The target was a BlaI/MecI/CopY family transcriptional regulator.

Target sequence: MKETGLTKRETQIMNVLWQSDQPLSAFDILTASPDLSRNTIQIVLKKLQTIGFIEVAGFGYHKNALTRTFRPIISQTEYMGETLARSTSLEITKSFIQSVDDCQTLDELEELIQTKRQELGC

Starting minibinder: MEKIALFMILILKYLNEEVKAKKKVTEIVKNFKSEGLSFLRNISSMSEEEAEKELKRLEKKFEKVMKSLN

This is the structural model for those sequences.
């Protein structure tokens, strides 16, 4: 089994599904993901269904035709638990710091580090 | 206790990445981020049981915050 889990495009589609209160069709996902093609979405949905991440939840309509709707089987936090199990604490911490884009959060992190340095006598 | 803190850090990382992708910084997002950072600041004064309960509460809130970005 691959250690990295989902690809970037697979993660993008899972995020669309996890953020929805309702099951979504491929057309709903296309609307939410304008950088993806219909073919990419269909390929990804088939894979996600095969590996047990999503299931067919029912049917909706698009242009007067029935189309499948999908919902996640695995929750976002369950998926994140797998990431935690496969990553070192340093990797997680580095990626978090890299994700920060506001000075206020950086200031709070600096304060935590300074408090710890003081406790250790550094 | 280390796993509990790391999971909260991972939640905040995922939140930051999704906010950047959607270019959407709401008061709900700001409040949750503040709450997550406060949890990390205070976790050393919590029992493991207390920290697990608070993490579970924040996990459910995280899911609602992520849906608010839709």
């Amino acid at each position: 089994m691959k250690e990295t889990g989902l690809t970037k495009r697979e993660t993008q589609i899972m995020n669309v599904l996890w953020q929805s209160d309702q099951p979504l069709s491929a057309f709903d996902i296309l609307t939410a993901s304008p950088d993806l093609s219909r073919n990419t979405i269909q390929i990804v949905l088939k894979k996600l269904q095969t590996i047990g991440f999503i299931e067919v939840a029912g049917f909706g309509y698009h242009k007067n035709a029935l189309t499948r709707t999908f919902r996640p089987i695995i929750s976002q936090t369950e998926y994140m638990g797998e990431t935690l199990a496969r990553s070192t604490s340093l990797e997680i911490t580095k990626s978090f710091i890299q994700s920060v884009d506001d000075c206020q959060t950086l200031d709070e992190l600096e304060e935590l580090i300074q408090t710890k340095r003081q406790e250790l006598g550094c | 206790m280390e796993k509990i803190a790391l999971f909260m850090i991972l939640i905040l990382k995922y939140l930051n990445e999704e906010v950047k992708a959607k270019k959407k910084v709401t008061e709900i997002v700001k409040n949750f981020k503040s709450e997550g950072l406060s949890f990390l600041r205070n976790i050393s004064s919590m029992s493991e049981e207390e920290a697990e309960k608070e993490l579970k509460r924040l996990e459910k809130k995280f899911e609602k915050v992520m849906k608010s970005l839709n």

All structures and changes in binding were predicted by computation, and none was checked experimentally.

The first mutant, Leu10Ser + Phe62Leu, came out far behind the starting design in the prediction, with no reliable placement on the target. Binder Leu10 had rested against target Met80, Thr83, Leu84 and Ile92, and binder Phe62 against target Gln76, Thr77 and Met80. Shrinking both probably removed too much nonpolar cover around Met80.

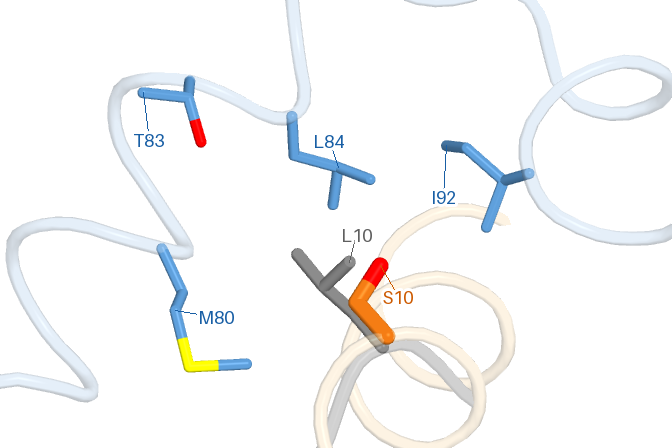
Leu10Ser, with the old side chain gray, the new one orange, and target Met80, Thr83, Leu84 and Ile92 blue. Each close-up shows one of several predicted models, with close polar atoms joined by dashes; the discussion ignores those that don't recur across predictions.

Leu10Phe + Ile11Trp was predicted to diminish binding sharply relative to the start. Phe10 kept leucine's partners, and Trp11 reached target Thr77 as well as Met80. However, binder Phe7 lost both of those residues, and binder Glu18 lost its hydrogen bond to target Gln19. The added bulk may have crowded the first helix.

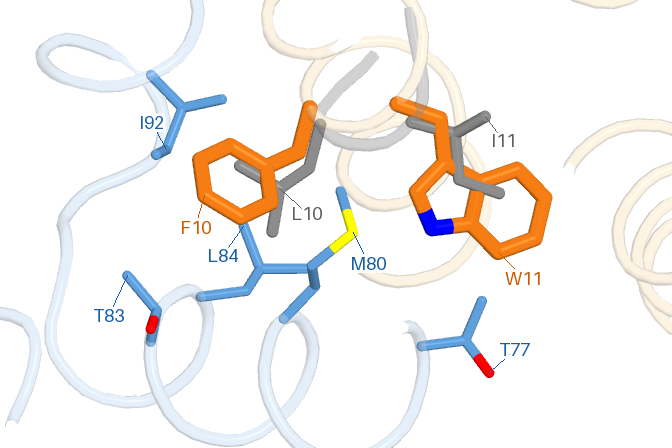
Leu10Phe + Ile11Trp beside target Thr77, Met80, Thr83, Leu84 and Ile92.

With Leu10Ile + Asn16Ile + Lys67Ala, the modelled interface deteriorated greatly, leaving no dependable structure. Binder Asn16 had hydrogen-bonded to target Ser99, and binder Lys67 had formed a salt bridge with target Asp21. Nonpolar replacements could supply neither bond, though no single substitution could be blamed.

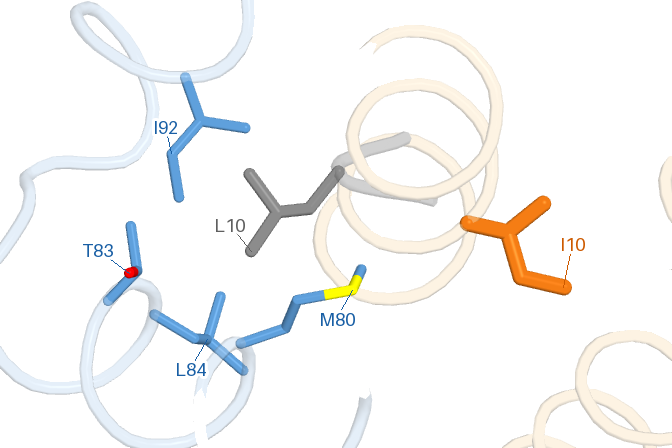
Leu10Ile overlaid on the earlier pose, with target Met80, Thr83, Leu84 and Ile92.

Phe7Met + Tyr14Gln came out ahead in the prediction and became the current lead. Met7 retained target Thr77, Met80 and Gly81 but not Leu84, while Gln14 stayed against Met80. Binder Leu6 gained target Ile92 as binder Leu10 lost it and Leu84. Slimmer, flexible side chains may have fitted around Met80 more easily than two rings.

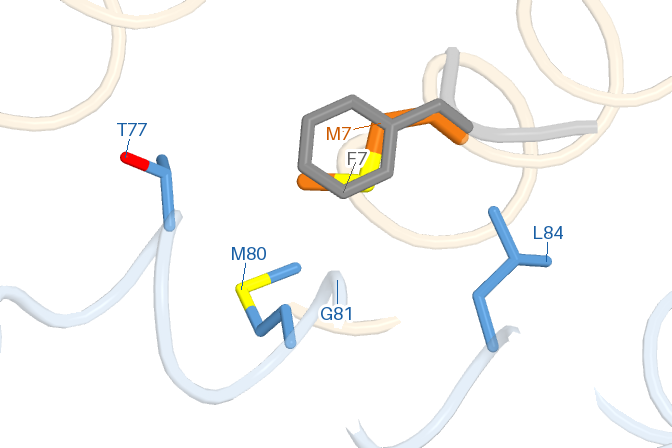
Phe7Met with target Thr77, Met80, Gly81 and Leu84.

Lys13Arg + Leu37Glu was far less likely to bind than the current lead, by the model, and its position was uncertain. Binder Lys13 had lain against target Ser95 and Phe96, and binder Leu37 against target Thr105. Arginine's broader tip or glutamate's charge may have disturbed that packing.

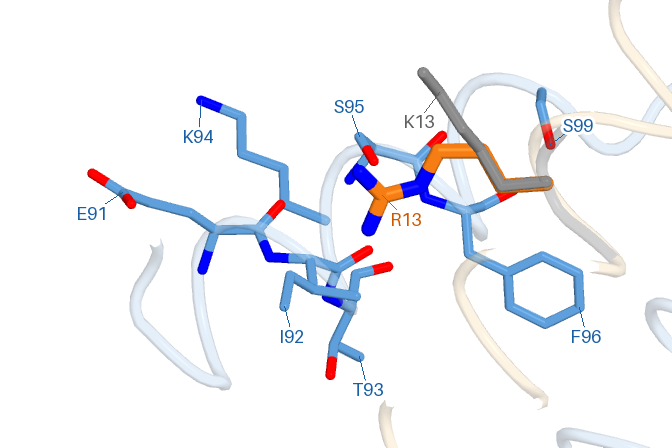
Lys13Arg overlaid on the earlier pose, near target Ile92, Ser95, Phe96 and Ser99.

Gln14Ile + Phe62Leu + Lys67Arg was computed to be unfavorable. Ile14 still met target Met80, but Leu62 only grazed target Gln76. Arg67 hydrogen-bonded to the target backbone at Gln19 and gave up the Asp21 salt bridge. Binder Met7, Glu59 and Glu63 each lost an interaction with target Thr77, suggesting that this whole patch had loosened.

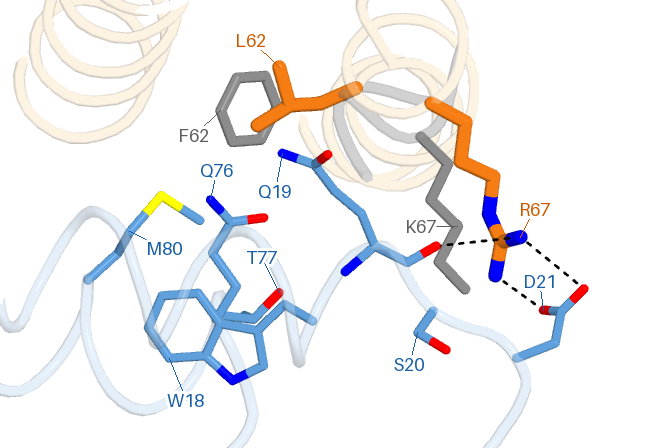
Phe62Leu + Lys67Arg with target Gln19, Asp21, Gln76, Thr77 and Met80.

Ile11Leu + Leu12Arg + Glu63Phe fell far behind in the prediction and yielded no trustworthy complex. Binder Ile11 had touched target Met80, Leu12 had touched target Phe96, and Glu63 had hydrogen-bonded to target Thr77. Charging a hydrophobic contact and removing a hydrogen-bond acceptor were both plausible costs.

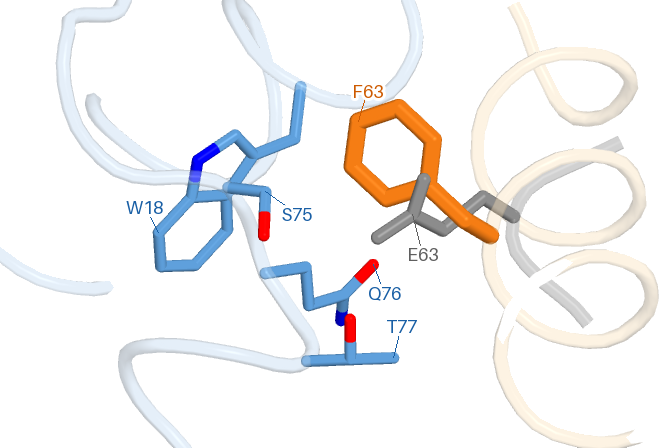
Glu63Phe overlaid on the earlier pose, with target Trp18, Ser75, Gln76 and Thr77.

For Leu12Asp + Lys20Glu + Lys33Glu, the computed effect was strongly unfavorable, and no clear binding mode emerged. Aspartate replaced the leucine against target Phe96. Binder Lys20 had brushed target Asp101, and binder Lys33 had paired with target Asp102, so reversing their charges probably added repulsion.

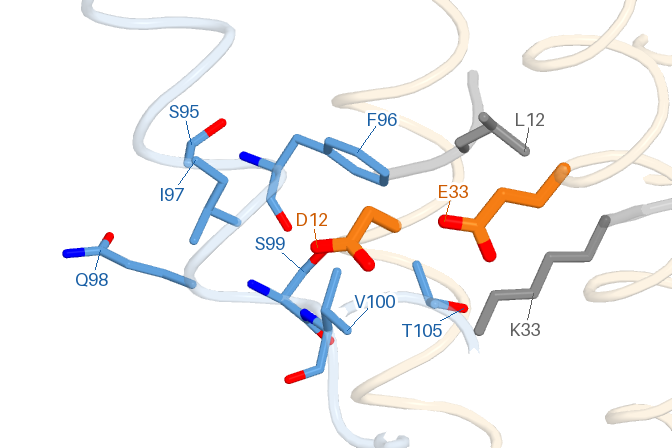
Leu12Asp + Lys33Glu overlaid on the earlier pose, near target Phe96, Ser99, Val100 and Thr105.

Ile11Phe + Lys13Val + Glu63Thr was predicted to diminish binding. Phe11 added target Thr77 to its Met80 contact, and Val13 kept target Ser95 and Phe96. The shorter Thr63 lost the hydrogen bond to Thr77, and a new one from binder Glu59 apparently did not offset the combined changes.

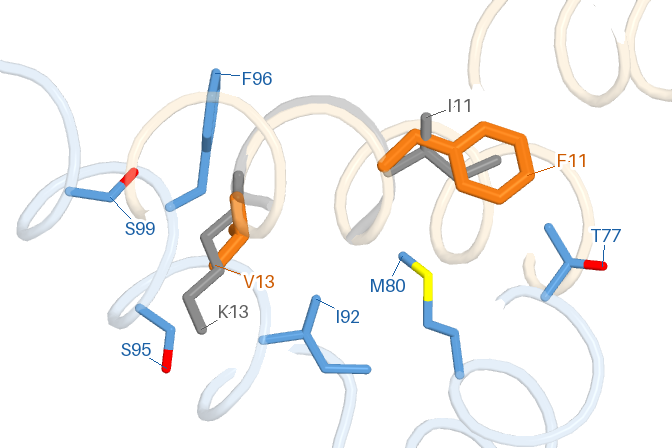
Ile11Phe + Lys13Val with target Thr77, Met80, Ser95 and Phe96.

With Ile11Met + Glu59Leu + Glu63Arg, the modelled interface deteriorated. Met11 stayed on target Met80, but neither Leu59 nor Arg63 kept the glutamates' hold on target Thr77, which binder Met7 also left. Those losses may have outweighed new contacts from binder Met66 and Asn70 to target Gln19.

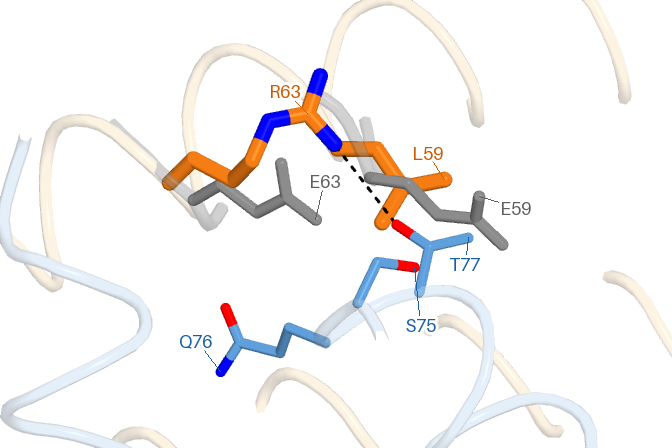
Glu59Leu + Glu63Arg beside target Ser75, Gln76 and Thr77.

Ile9Leu was predicted to boost binding and was carried into the current lead. Isoleucine had contacted target Ile92 and Phe96, whereas leucine contacted only Phe96, so the contacts did not explain the gain. Leucine's greater preference for helices may have helped.

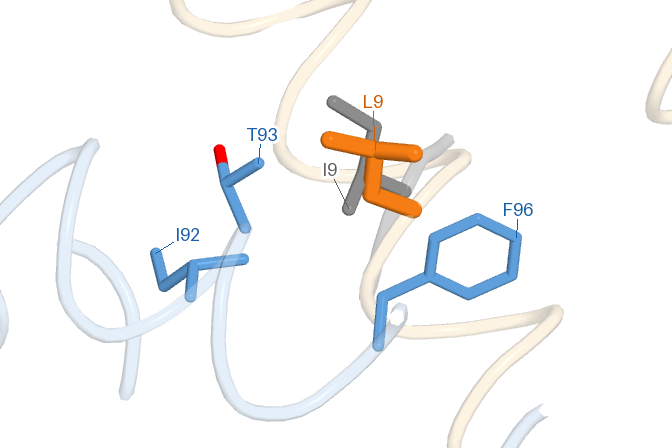
Ile9Leu with target Ile92, Thr93 and Phe96.

Met66Gln made the design less likely to bind, by the model. Methionine had only skimmed target Gln19 and Gln76, and glutamine gained a hydrogen bond to Gln76. Yet binder Phe62 lost target Gln76 and Met80, and binder Lys22 lost its hydrogen bond to Gln19. The new bond seemed a poor trade.

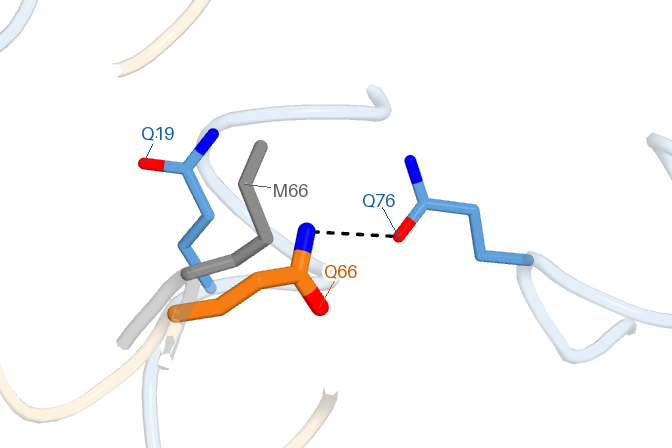
Met66Gln with target Gln19 and Gln76.

Met7Lys + Ile11Phe + Lys13Glu came out far behind in the prediction. Phe11 reached target Thr77 and Glu13 hydrogen-bonded to target Ser95, but Lys7 scarcely engaged the target patch of Thr77, Met80 and Leu84 that methionine had covered. A charge probably suited that largely nonpolar surface poorly.

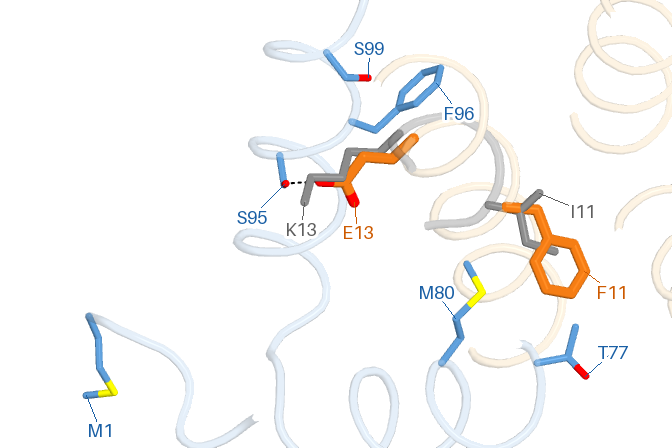
Ile11Phe + Lys13Glu with target Thr77, Met80, Ser95 and Phe96.

Leu10Phe + Ala21Glu + Leu37Gln came out about level in the prediction and was not kept. Phe10 retained target Met80 and Leu84 and exchanged Met1 for Thr83 and Ile92. Gln37 hydrogen-bonded to target Thr105, where leucine had packed, while binder position 21 still had no steady partner. The added contacts brought no evident benefit.

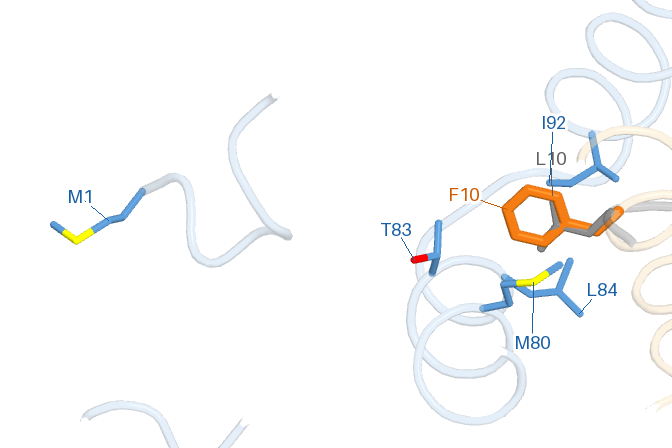
Leu10Phe with target Met1, Met80, Thr83, Leu84 and Ile92.

Lys3Arg + Leu10Phe + Leu37Gln was computed to be favorable and became the current lead. Phe10 settled against target Met80, Thr83 and Ile92, Gln37 only brushed target Thr105, and Arg3, like lysine, hardly reached target Leu84. This mutant differed from the preceding one only by Arg3 and the retained Ala21, so either or both presumably mattered, though their contacts did not show why.

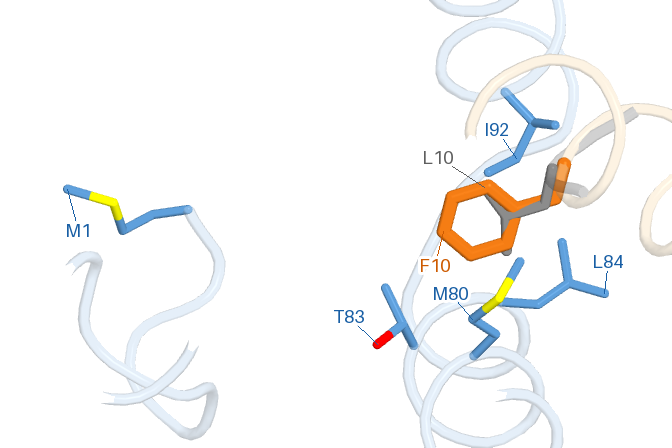
Leu10Phe among target Met1, Met80, Thr83, Leu84 and Ile92.

Leu9Val + Glu59Tyr + Asn70Gln was much less likely to bind, by the model, and could not be placed reliably. The original residues had contacted target Phe96, Thr77 and Gln19, respectively. Valine's shorter reach and weaker helix preference, or tyrosine's bulk, could have contributed.

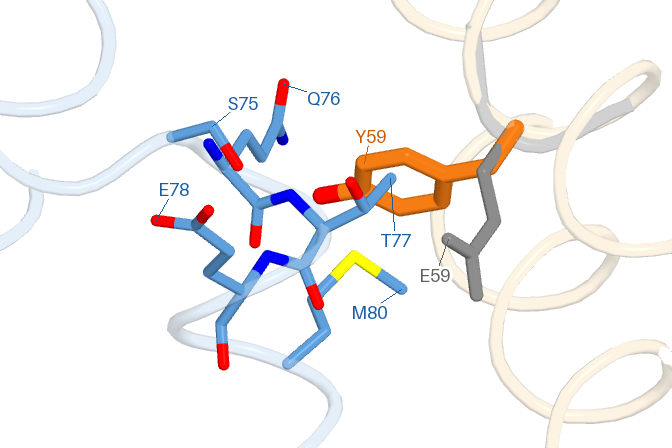
Glu59Tyr overlaid on the earlier pose, near target Gln76, Thr77, Glu78 and Met80.

Lys67Ile was predicted to diminish binding greatly. Isoleucine still lay against target Gln19, and binder Asn70 gained a hydrogen bond to that residue's backbone, but binder Phe62 lost target Gln76. These small shifts hardly explained the drop, and removing a positive charge near target Asp21 may have mattered more.

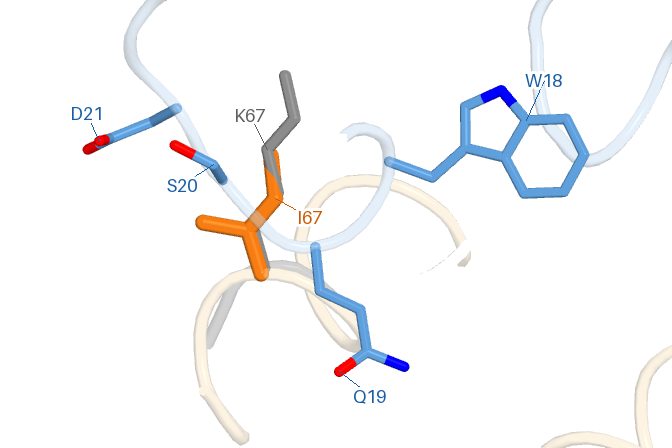
Lys67Ile with target Trp18, Gln19, Ser20 and Asp21.

The best design overall carried Lys3Arg + Phe7Met + Ile9Leu + Leu10Phe + Tyr14Gln + Leu37Gln. It came out far ahead of the start in the prediction, with a confidently modelled interface.

Final sequence: MERIALMMLFILKQLNEEVKAKKKVTEIVKNFKSEGQSFLRNISSMSEEEAEKELKRLEKKFEKVMKSLN

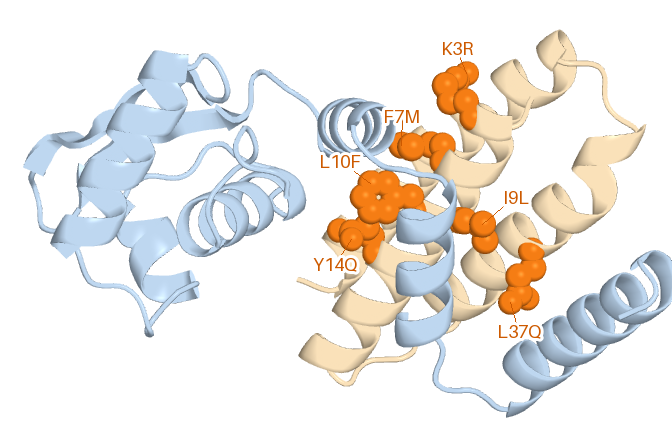
The final complex, with the target pale blue, the binder pale orange, and side chains differing from the start as orange spheres.

The predictions favored a hydrophobic face on the binder's first helix. Leu6, Met7, Phe10 and Ile11 covered the target surface around Met80, Leu84 and Ile92, while binder Leu9, Leu12 and Lys13 met target Phe96. Leucine over isoleucine at position 9 was the only gain isolated to one substitution. On the third helix, the favored designs kept aromatic Phe62 against target Gln76, Thr77 and Met80. Polar binder residues completed the rim: Asn16 at target Ser99, Glu18, Lys22 and Lys67 at target Gln19, Arg41 at target Glu108, and Glu59 and Glu63 at target Thr77.

The predictions argued most directly against Met66Gln and Lys67Ile. Charges at binder positions 7 or 12, leucine at 62, and every tested replacement of Ile11, Lys13, Glu59 or Glu63 were also disfavored, though only in combinations. Preserving the hydrophobic packing and existing polar partners generally fared better in the model than gaining a hydrogen bond at their expense.